# A minibinder against a velvet domain protein

The target was a velvet domain-containing protein from the fungal family Xylariaceae, possibly a single domain of it. Its site spanned a set of strands, neighboring loops and a helical segment. Each variant of a 94-residue minibinder was made from the best design so far, the baseline, and compared with it. All structures and outcomes were computed, and none was tested by experiment.

Target sequence: MPSVAVEPPTQVQRGVILYPPLVVSSPNGQYTFFQAVLVDSHGRIVDPDLLQGTLSVCPQVLDTSSHSSRGPKDFAVFPDLFISRSGTYTIRVNAYQMDYQSTPPTTYHGATVATREIRVRSSAVAEGRPSNSEARIMDRLSQAGFPIP

Starting binder: SLPPGVTEIVVVVDLSKGASVSSSRVSRELAEEIQRQLKERGVDLSLNEVKLLVKNPGLEQNLSGYSVTIEPRREGSVLYVYVRAVDLEEARRQ

Modelled complex:
Amino acid sequence: MPSVAVEPPTQVQRGVILYPPLVVSSPNGQYTFFQAVLVDSHGRIVDPDLLQGTLSVCPQVLDTSSHSSRGPKDFAVFPDLFISRSGTYTIRVNAYQMDYQSTPPTTYHGATVATREIRVRSSAVAEGRPSNSEARIMDRLSQAGFPIP
Amino acid sequence: SLPPGVTEIVVVVDLSKGASVSSSRVSRELAEEIQRQLKERGVDLSLNEVKLLVKNPGLEQNLSGYSVTIEPRREGSVLYVYVRAVDLEEARRQ
């Protein structure tokens, strides 16, 4: 199952890149890529053009060997998402797997996780701040070459 | 001819009227026609769900209780857009 390792901010100005960036984690090798989809406060998919940036991201492994409570984990960073219309939304992240049993092989929707709500304002909003735990994982990802803004 | 719970349509788009229809207008018109034809066959997807489908060809997406894929195929100035929707509840029953 995927999980949200870093949450986007609870508020942002429309057209401003989300900071902290959305980061998804998953067990190593479980998914081939992640798709971000914008959803309104009623759980309905909104116009796909309202969410912009890099909407599909392939995971990369981060070696967490220090404490190794489990093996390595995969992480996917959405570095440049922005929302172009005011409103209240969540970002639904769809995780996809490859079905090697089909002919030809297909990718299919394996799981979904959602962010907390994001209130998109027309007026300026103070930049978001990661929690201490989010900041630590962001530092490790950045040192490993992930696209942390 | 199709298994229970499976719906297939083909939408044909004539691209020969020129470059001016190659952008977001053609995509919206395509999404609207796909939505209309699916609804005629009992598959009720929102326009935004169909737009998401059009933006992601070859990807099997779960939309409103269906597993849906879209496969555009261009032959000359004509675009054939194949859409397949499988009712997930019916597929479980076999």

The target's Ile45, Val46, Asp47, Pro48 and Asp49 formed a stretch of greasy and acidic side chains, which the binder's second helix met with Asn48, Lys51, Leu52 and Lys55. The target's strands supplied Phe33, Gln35, Val37, Asn94, Tyr96, Tyr108 and His109, and the binder's Leu59 and Glu60 reached this surface from a loop.

## The periphery

The first swap, p.Pro72Arg, scored below the starting design. Neither proline nor arginine at this position in the binder's third strand made lasting contact with the target, although binder Asn62 gained a hydrogen bond to target His109. The contacts did not explain the decline, and proline stayed.

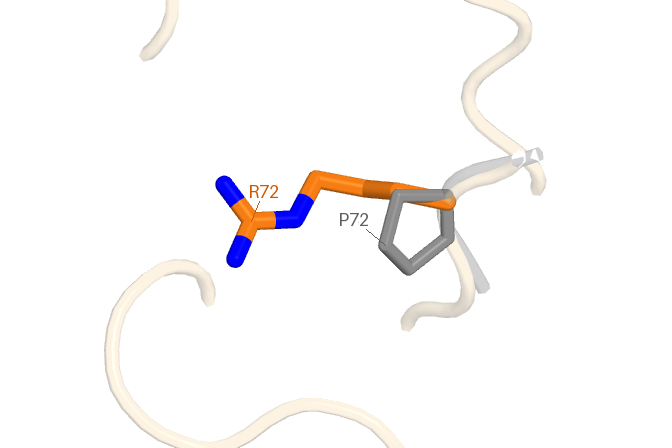
The p.Pro72Arg swap, with the old side chain gray and the new one orange; target residues, blue in these close-ups, are too distant to appear here. Throughout, dashed lines are the polar contacts of just the one model drawn; only those that persist from model to model count as bonds in the text.

## The second helix and adjoining loop

The p.Lys55Tyr variant was a much poorer predicted binder. The binder's lysine had lain against target Pro48 and formed a salt bridge with target Asp49. Tyrosine offered bulk without positive charge, and the variant could not be placed confidently on the target.

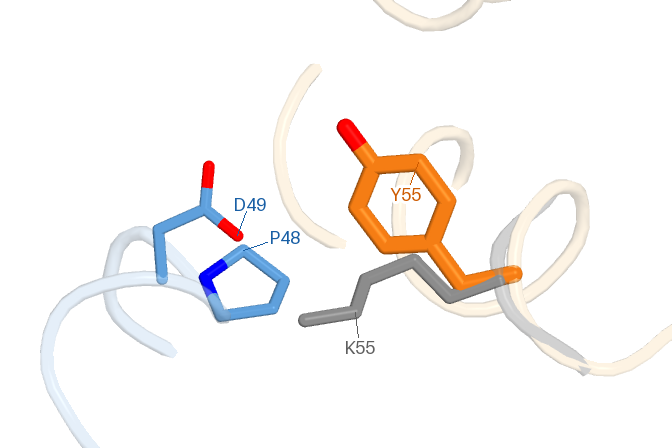
The p.Lys55Tyr swap laid onto the baseline pose, beside target Pro48 and Asp49.

At the same position, p.Lys55Ala was predicted to be strongly deleterious, again leaving the pose uncertain. Alanine suits a helix but is short and uncharged. Since both a large and a small replacement fared badly, lysine's combination of reach and charge probably mattered.

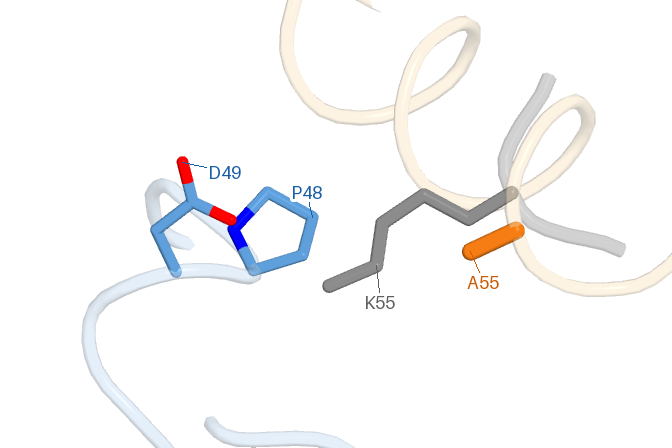
The p.Lys55Ala swap with target Pro48 and Asp49.

Together, p.Lys51His and p.Leu52Gln scored far below the baseline, with no reliable binding mode. Binder Lys51 had paired with target Asp47 and touched Pro48, while binder Leu52 covered target Val37 and Pro48. Histidine is shorter than lysine and mostly neutral, and glutamine brought a polar amide to a greasy patch, so either could have been responsible.

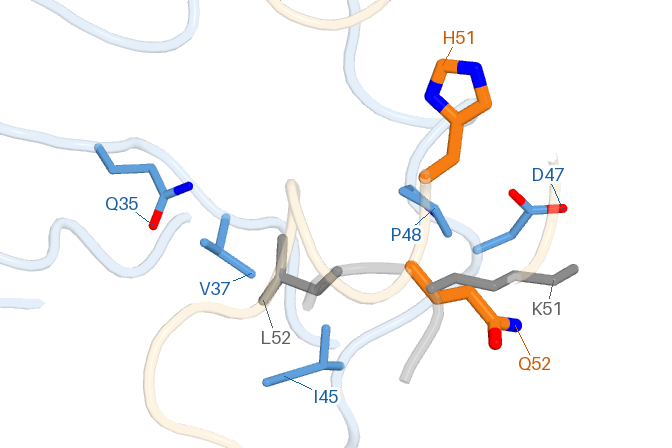
The p.Lys51His and p.Leu52Gln swaps near target Val37, Asp47 and Pro48.

In the loop, p.Leu59Tyr was predicted to be highly deleterious. The binder's leucine had nestled against the rings of target Phe33 and Tyr96, whereas the tyrosine variant found no dependable placement. A longer, flatter side chain with a hydroxyl may have been a poor fit, even among aromatic neighbors.

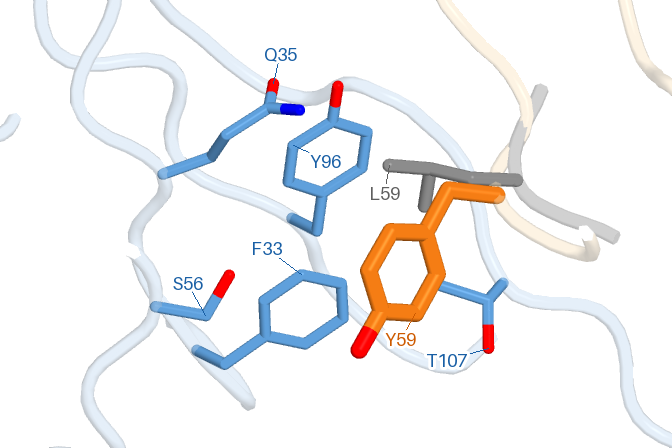
The p.Leu59Tyr swap among target Phe33, Gln35, Tyr96 and Thr107.

## The outer surface

Combining p.Glu40Ala with p.Ser77Asp gave a better predicted binder, which became the baseline. Neither position, in the binder's first helix and a loop respectively, engaged the target steadily before or after. Elsewhere, binder Glu49 gained packing against target Ile45, and binder Asn62 a hydrogen bond to target His109. That bond had also appeared with p.Pro72Arg, so it was no guarantee of improvement. The benefit was presumably indirect and could not be assigned to either swap.

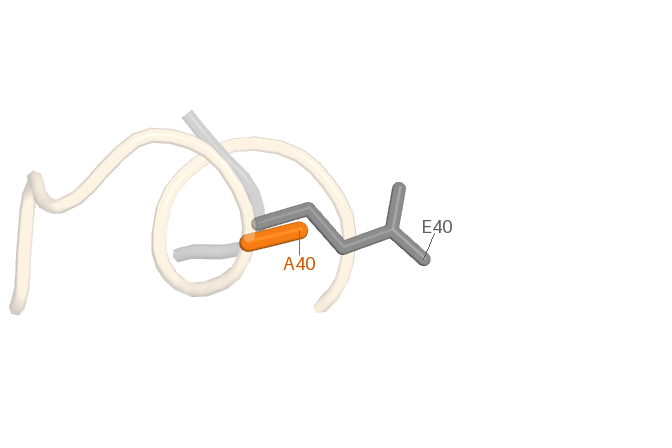
The p.Glu40Ala swap, with no target residue near enough to draw.

## From the second helix to the second strand

The variant carrying p.Glu49Phe and p.Leu63Val scored far below the new baseline. Binder Glu49 had rested on target Ile45, which binder Leu63 only grazed. Phenylalanine might seem a natural partner for isoleucine, but the model no longer settled on a pose. The added ring, the shortened strand residue or both may have disturbed the fit.

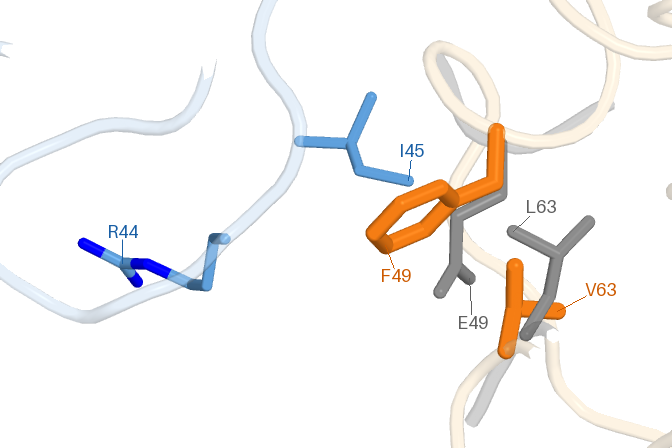
The p.Glu49Phe and p.Leu63Val swaps laid onto the baseline pose, near target Arg44 and Ile45.

A much poorer predicted binder resulted from p.Leu52Tyr with p.Glu60Lys. Binder Leu52 had by then contacted target Val37, Ile45 and Pro48, and binder Glu60 had leaned on target Tyr108. The variant lacked a trustworthy pose. Tyrosine may have crowded the aliphatic patch, but the simultaneous charge reversal in the loop left the cause open.

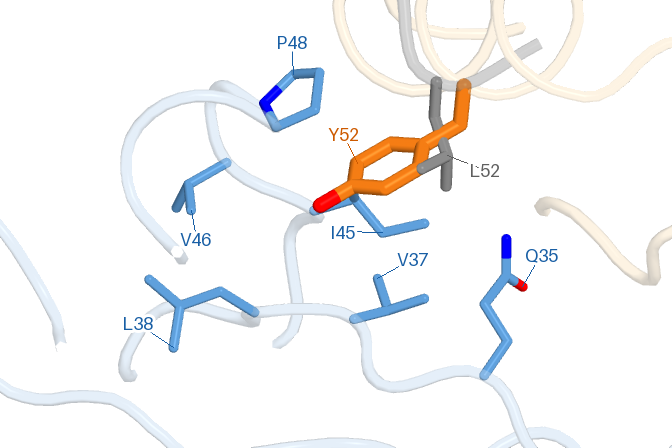
The p.Leu52Tyr swap near target Val37, Ile45 and Pro48.

The pair p.Gln61Arg and p.Leu63Phe was predicted to be severely deleterious. Both original residues lay in the binder's second strand, with Gln61 brushing target Gln35 and Tyr96, and Leu63 brushing target Ile45. Enlarging them left the docking uncertain, suggesting that light contact need not mean spare room.

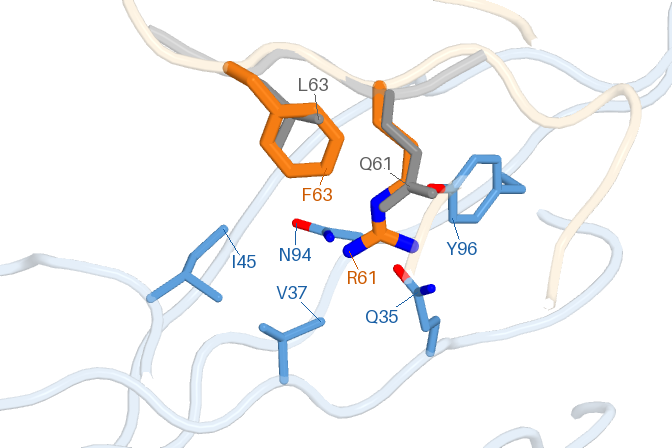
The p.Gln61Arg and p.Leu63Phe swaps laid onto the baseline pose, near target Gln35, Ile45 and Tyr96.

With p.Lys51Glu and p.Asn56Tyr, the design scored far below the baseline and lost its defined placement. Glutamate put a negative charge where the binder's lysine had paired with target Asp47. Tyrosine removed the small amide through which binder Asn56 had hydrogen-bonded to target Gln35. Repulsion and crowding were both plausible causes.

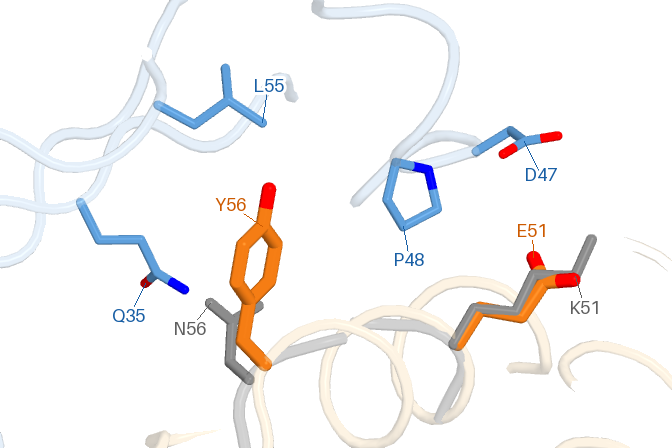
The p.Lys51Glu and p.Asn56Tyr swaps laid onto the baseline pose, near target Gln35, Asp47 and Pro48.

Introducing p.Asn48Val and p.Glu60Val produced a far poorer predicted binder, with no convincing pose. Binder Asn48 had hydrogen-bonded to the backbone of target Ile45 while fitting against Ile45, Val46 and Asp47. Valine's side chain cannot form that bond and is less suited to a helix. The other swap shortened the binder residue that had touched target Tyr108, so the effects could not be separated.

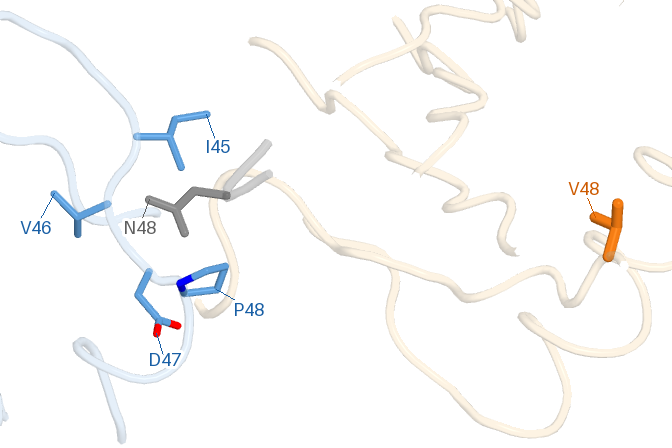
The p.Asn48Val swap laid onto the baseline pose, beside target Ile45, Val46, Asp47 and Pro48.

On its own, p.Asn62Ser scored far below the baseline. The binder's asparagine had both hydrogen-bonded to target His109 and packed against it. Serine kept a hydrogen bond but lost the packing, which suggested that surface contact with the histidine mattered more than the bond.

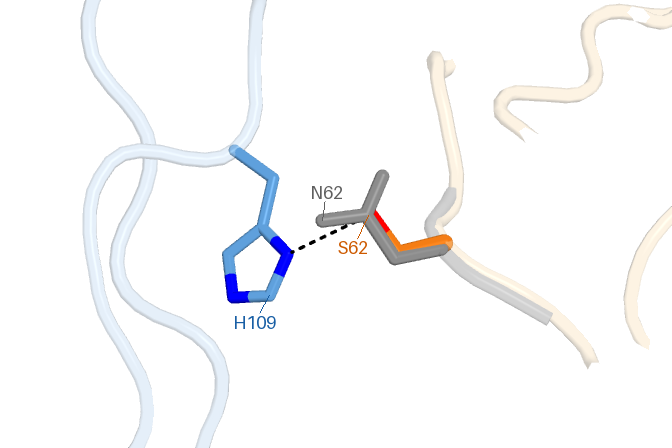
The p.Asn62Ser swap beside target His109.

The combination of p.Asn56Asp and p.Gly58Asp was predicted to be strongly deleterious, and its position on the target was unresolved. Unlike binder Asn56, aspartate had no side-chain donor to offer target Gln35. Binder Gly58 had made no sustained contact, but glycine allows backbone angles that the loop may have needed. Neighboring negative charges could also have strained it.

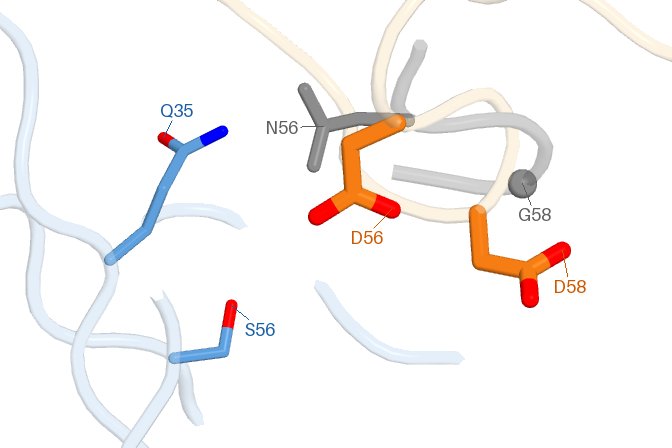
The p.Asn56Asp and p.Gly58Asp swaps laid onto the baseline pose, near target Gln35 and Ser56.

Back in the helix, p.Glu49Arg made a much poorer predicted binder. The binder's glutamate had packed against target Ile45, while the arginine variant had no secure pose. Target Arg44 and Arg92 lay nearby and may have favored an acidic partner, although no salt bridge was seen. The earlier phenylalanine variant had also removed this negative charge.

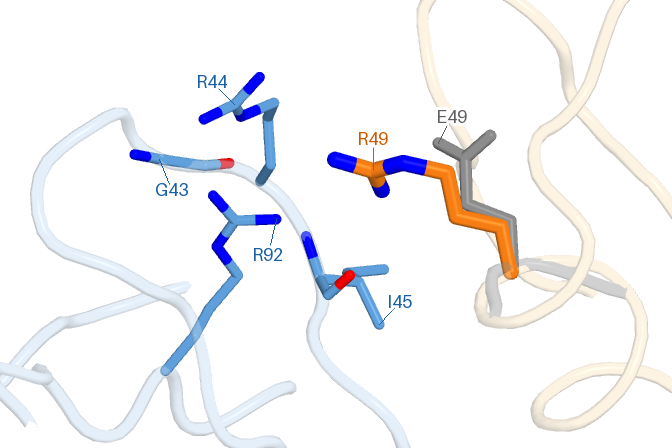
The p.Glu49Arg swap laid onto the baseline pose, near target Arg44, Ile45 and Arg92.

## The contact around target His109

The p.Asn62Pro swap was predicted to be beneficial and was carried forward as the baseline. Proline gave up the hydrogen bond to target His109 but kept the packing and extended it to target Asn94. As with serine, packing appeared to count for more than hydrogen bonding. The ring may also have steadied the binder's backbone.

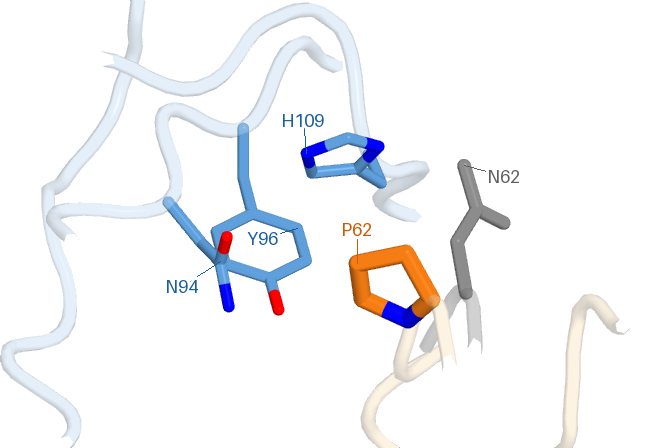
The p.Asn62Pro swap with target Asn94, Tyr96 and His109.

Next, p.Gln61Ser with p.Pro62Ile scored below this baseline. Binder Gln61 had skimmed target Gln35, Asn94 and Tyr96, whereas serine only grazed Tyr96. Isoleucine retained contact with target His109 but not Asn94. Binder Leu59 gained packing on target Thr107, apparently too little to offset the combined losses.

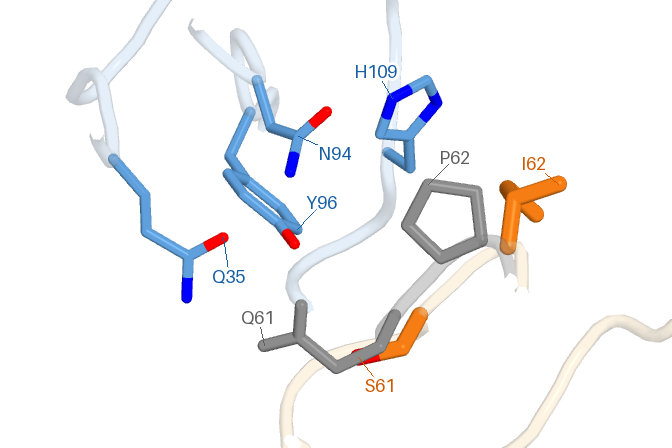
The p.Gln61Ser and p.Pro62Ile swaps near target Gln35, Asn94, Tyr96 and His109.

The variant with p.Gln61Pro and p.Pro62Asp was a far poorer predicted binder and could not be docked with confidence. Proline at binder position 61 removed a backbone donor and may have distorted the strand. Aspartate replaced the nonpolar ring that had met target Asn94 and His109. Either change could have undone the interface.

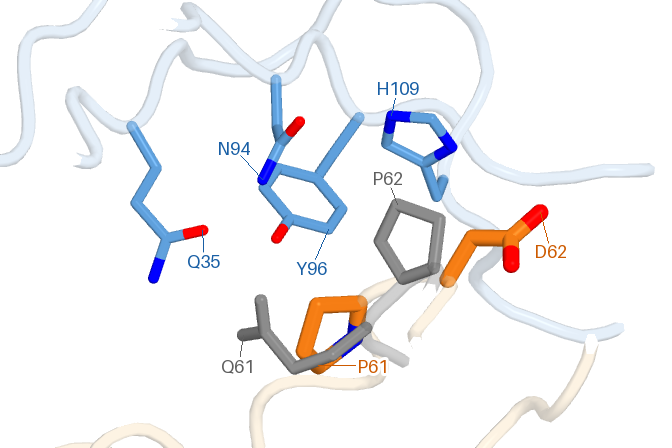
The p.Gln61Pro and p.Pro62Asp swaps near target Gln35, Asn94, Tyr96 and His109.

The p.Glu60Leu swap was predicted to be deleterious. In this baseline, binder Glu60 packed against target His109 and hydrogen-bonded to its backbone, while its own backbone bonded to target Tyr96. Leucine preserved only the bond to Tyr96, which did not require a particular side chain. The loss probably reflected glutamate's polar tip and reach.

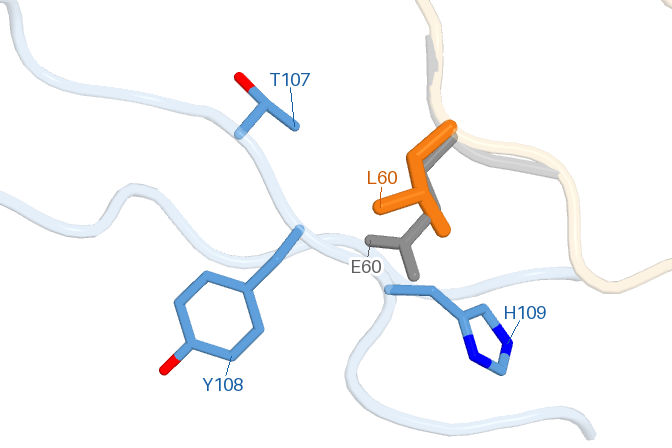
The p.Glu60Leu swap near target Thr107, Tyr108 and His109.

## The complete interface

The best design carried p.Glu40Ala, p.Ser77Asp and p.Asn62Pro. It scored far above the starting design, and its interface was predicted with confidence.

Final binder: SLPPGVTEIVVVVDLSKGASVSSSRVSRELAEEIQRQLKARGVDLSLNEVKLLVKNPGLEQPLSGYSVTIEPRREGDVLYVYVRAVDLEEARRQ

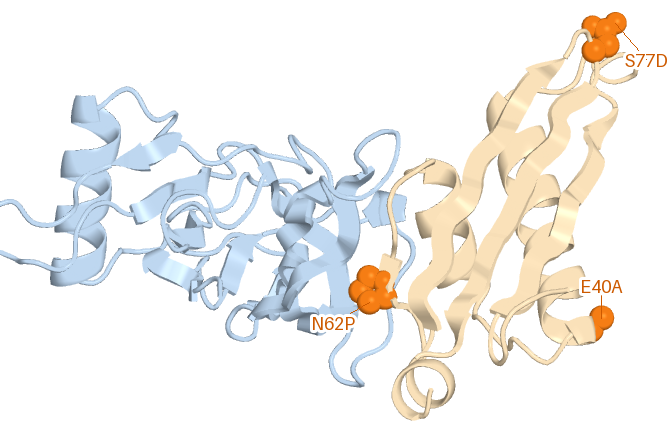
The whole final complex, with the target pale blue, the binder pale orange and the side chains that differ from the start as orange spheres.

On the binder's helix, the predictions favored a small amide at position 48 against target Ile45 to Asp47, glutamate at 49 beside target Ile45, and leucine at 52 over target Val37 and Pro48. They favored lysines at 51 and 55, both against target Pro48, though only Lys55 retained a salt bridge in the final model, to target Asp49.

In the binder's loop and strand, they favored Asn56 bonding to target Gln35, Leu59 against target Phe33 and Tyr96, Glu60 engaging target Tyr96 and His109, and a compact Pro62 on target Asn94 and His109. Single swaps supported the choices at binder positions 49, 55, 59, 60 and 62, while evidence for the other interface positions came from paired swaps and modelled contacts.

The predictions argued against new aromatic bulk at the interface, against removing or reversing the helix's charges, and against trading close packing for a hydrogen bond alone. Overall, they favored leucines on the target's greasy patches, lysines beside its aspartates and a snug ring against its His109.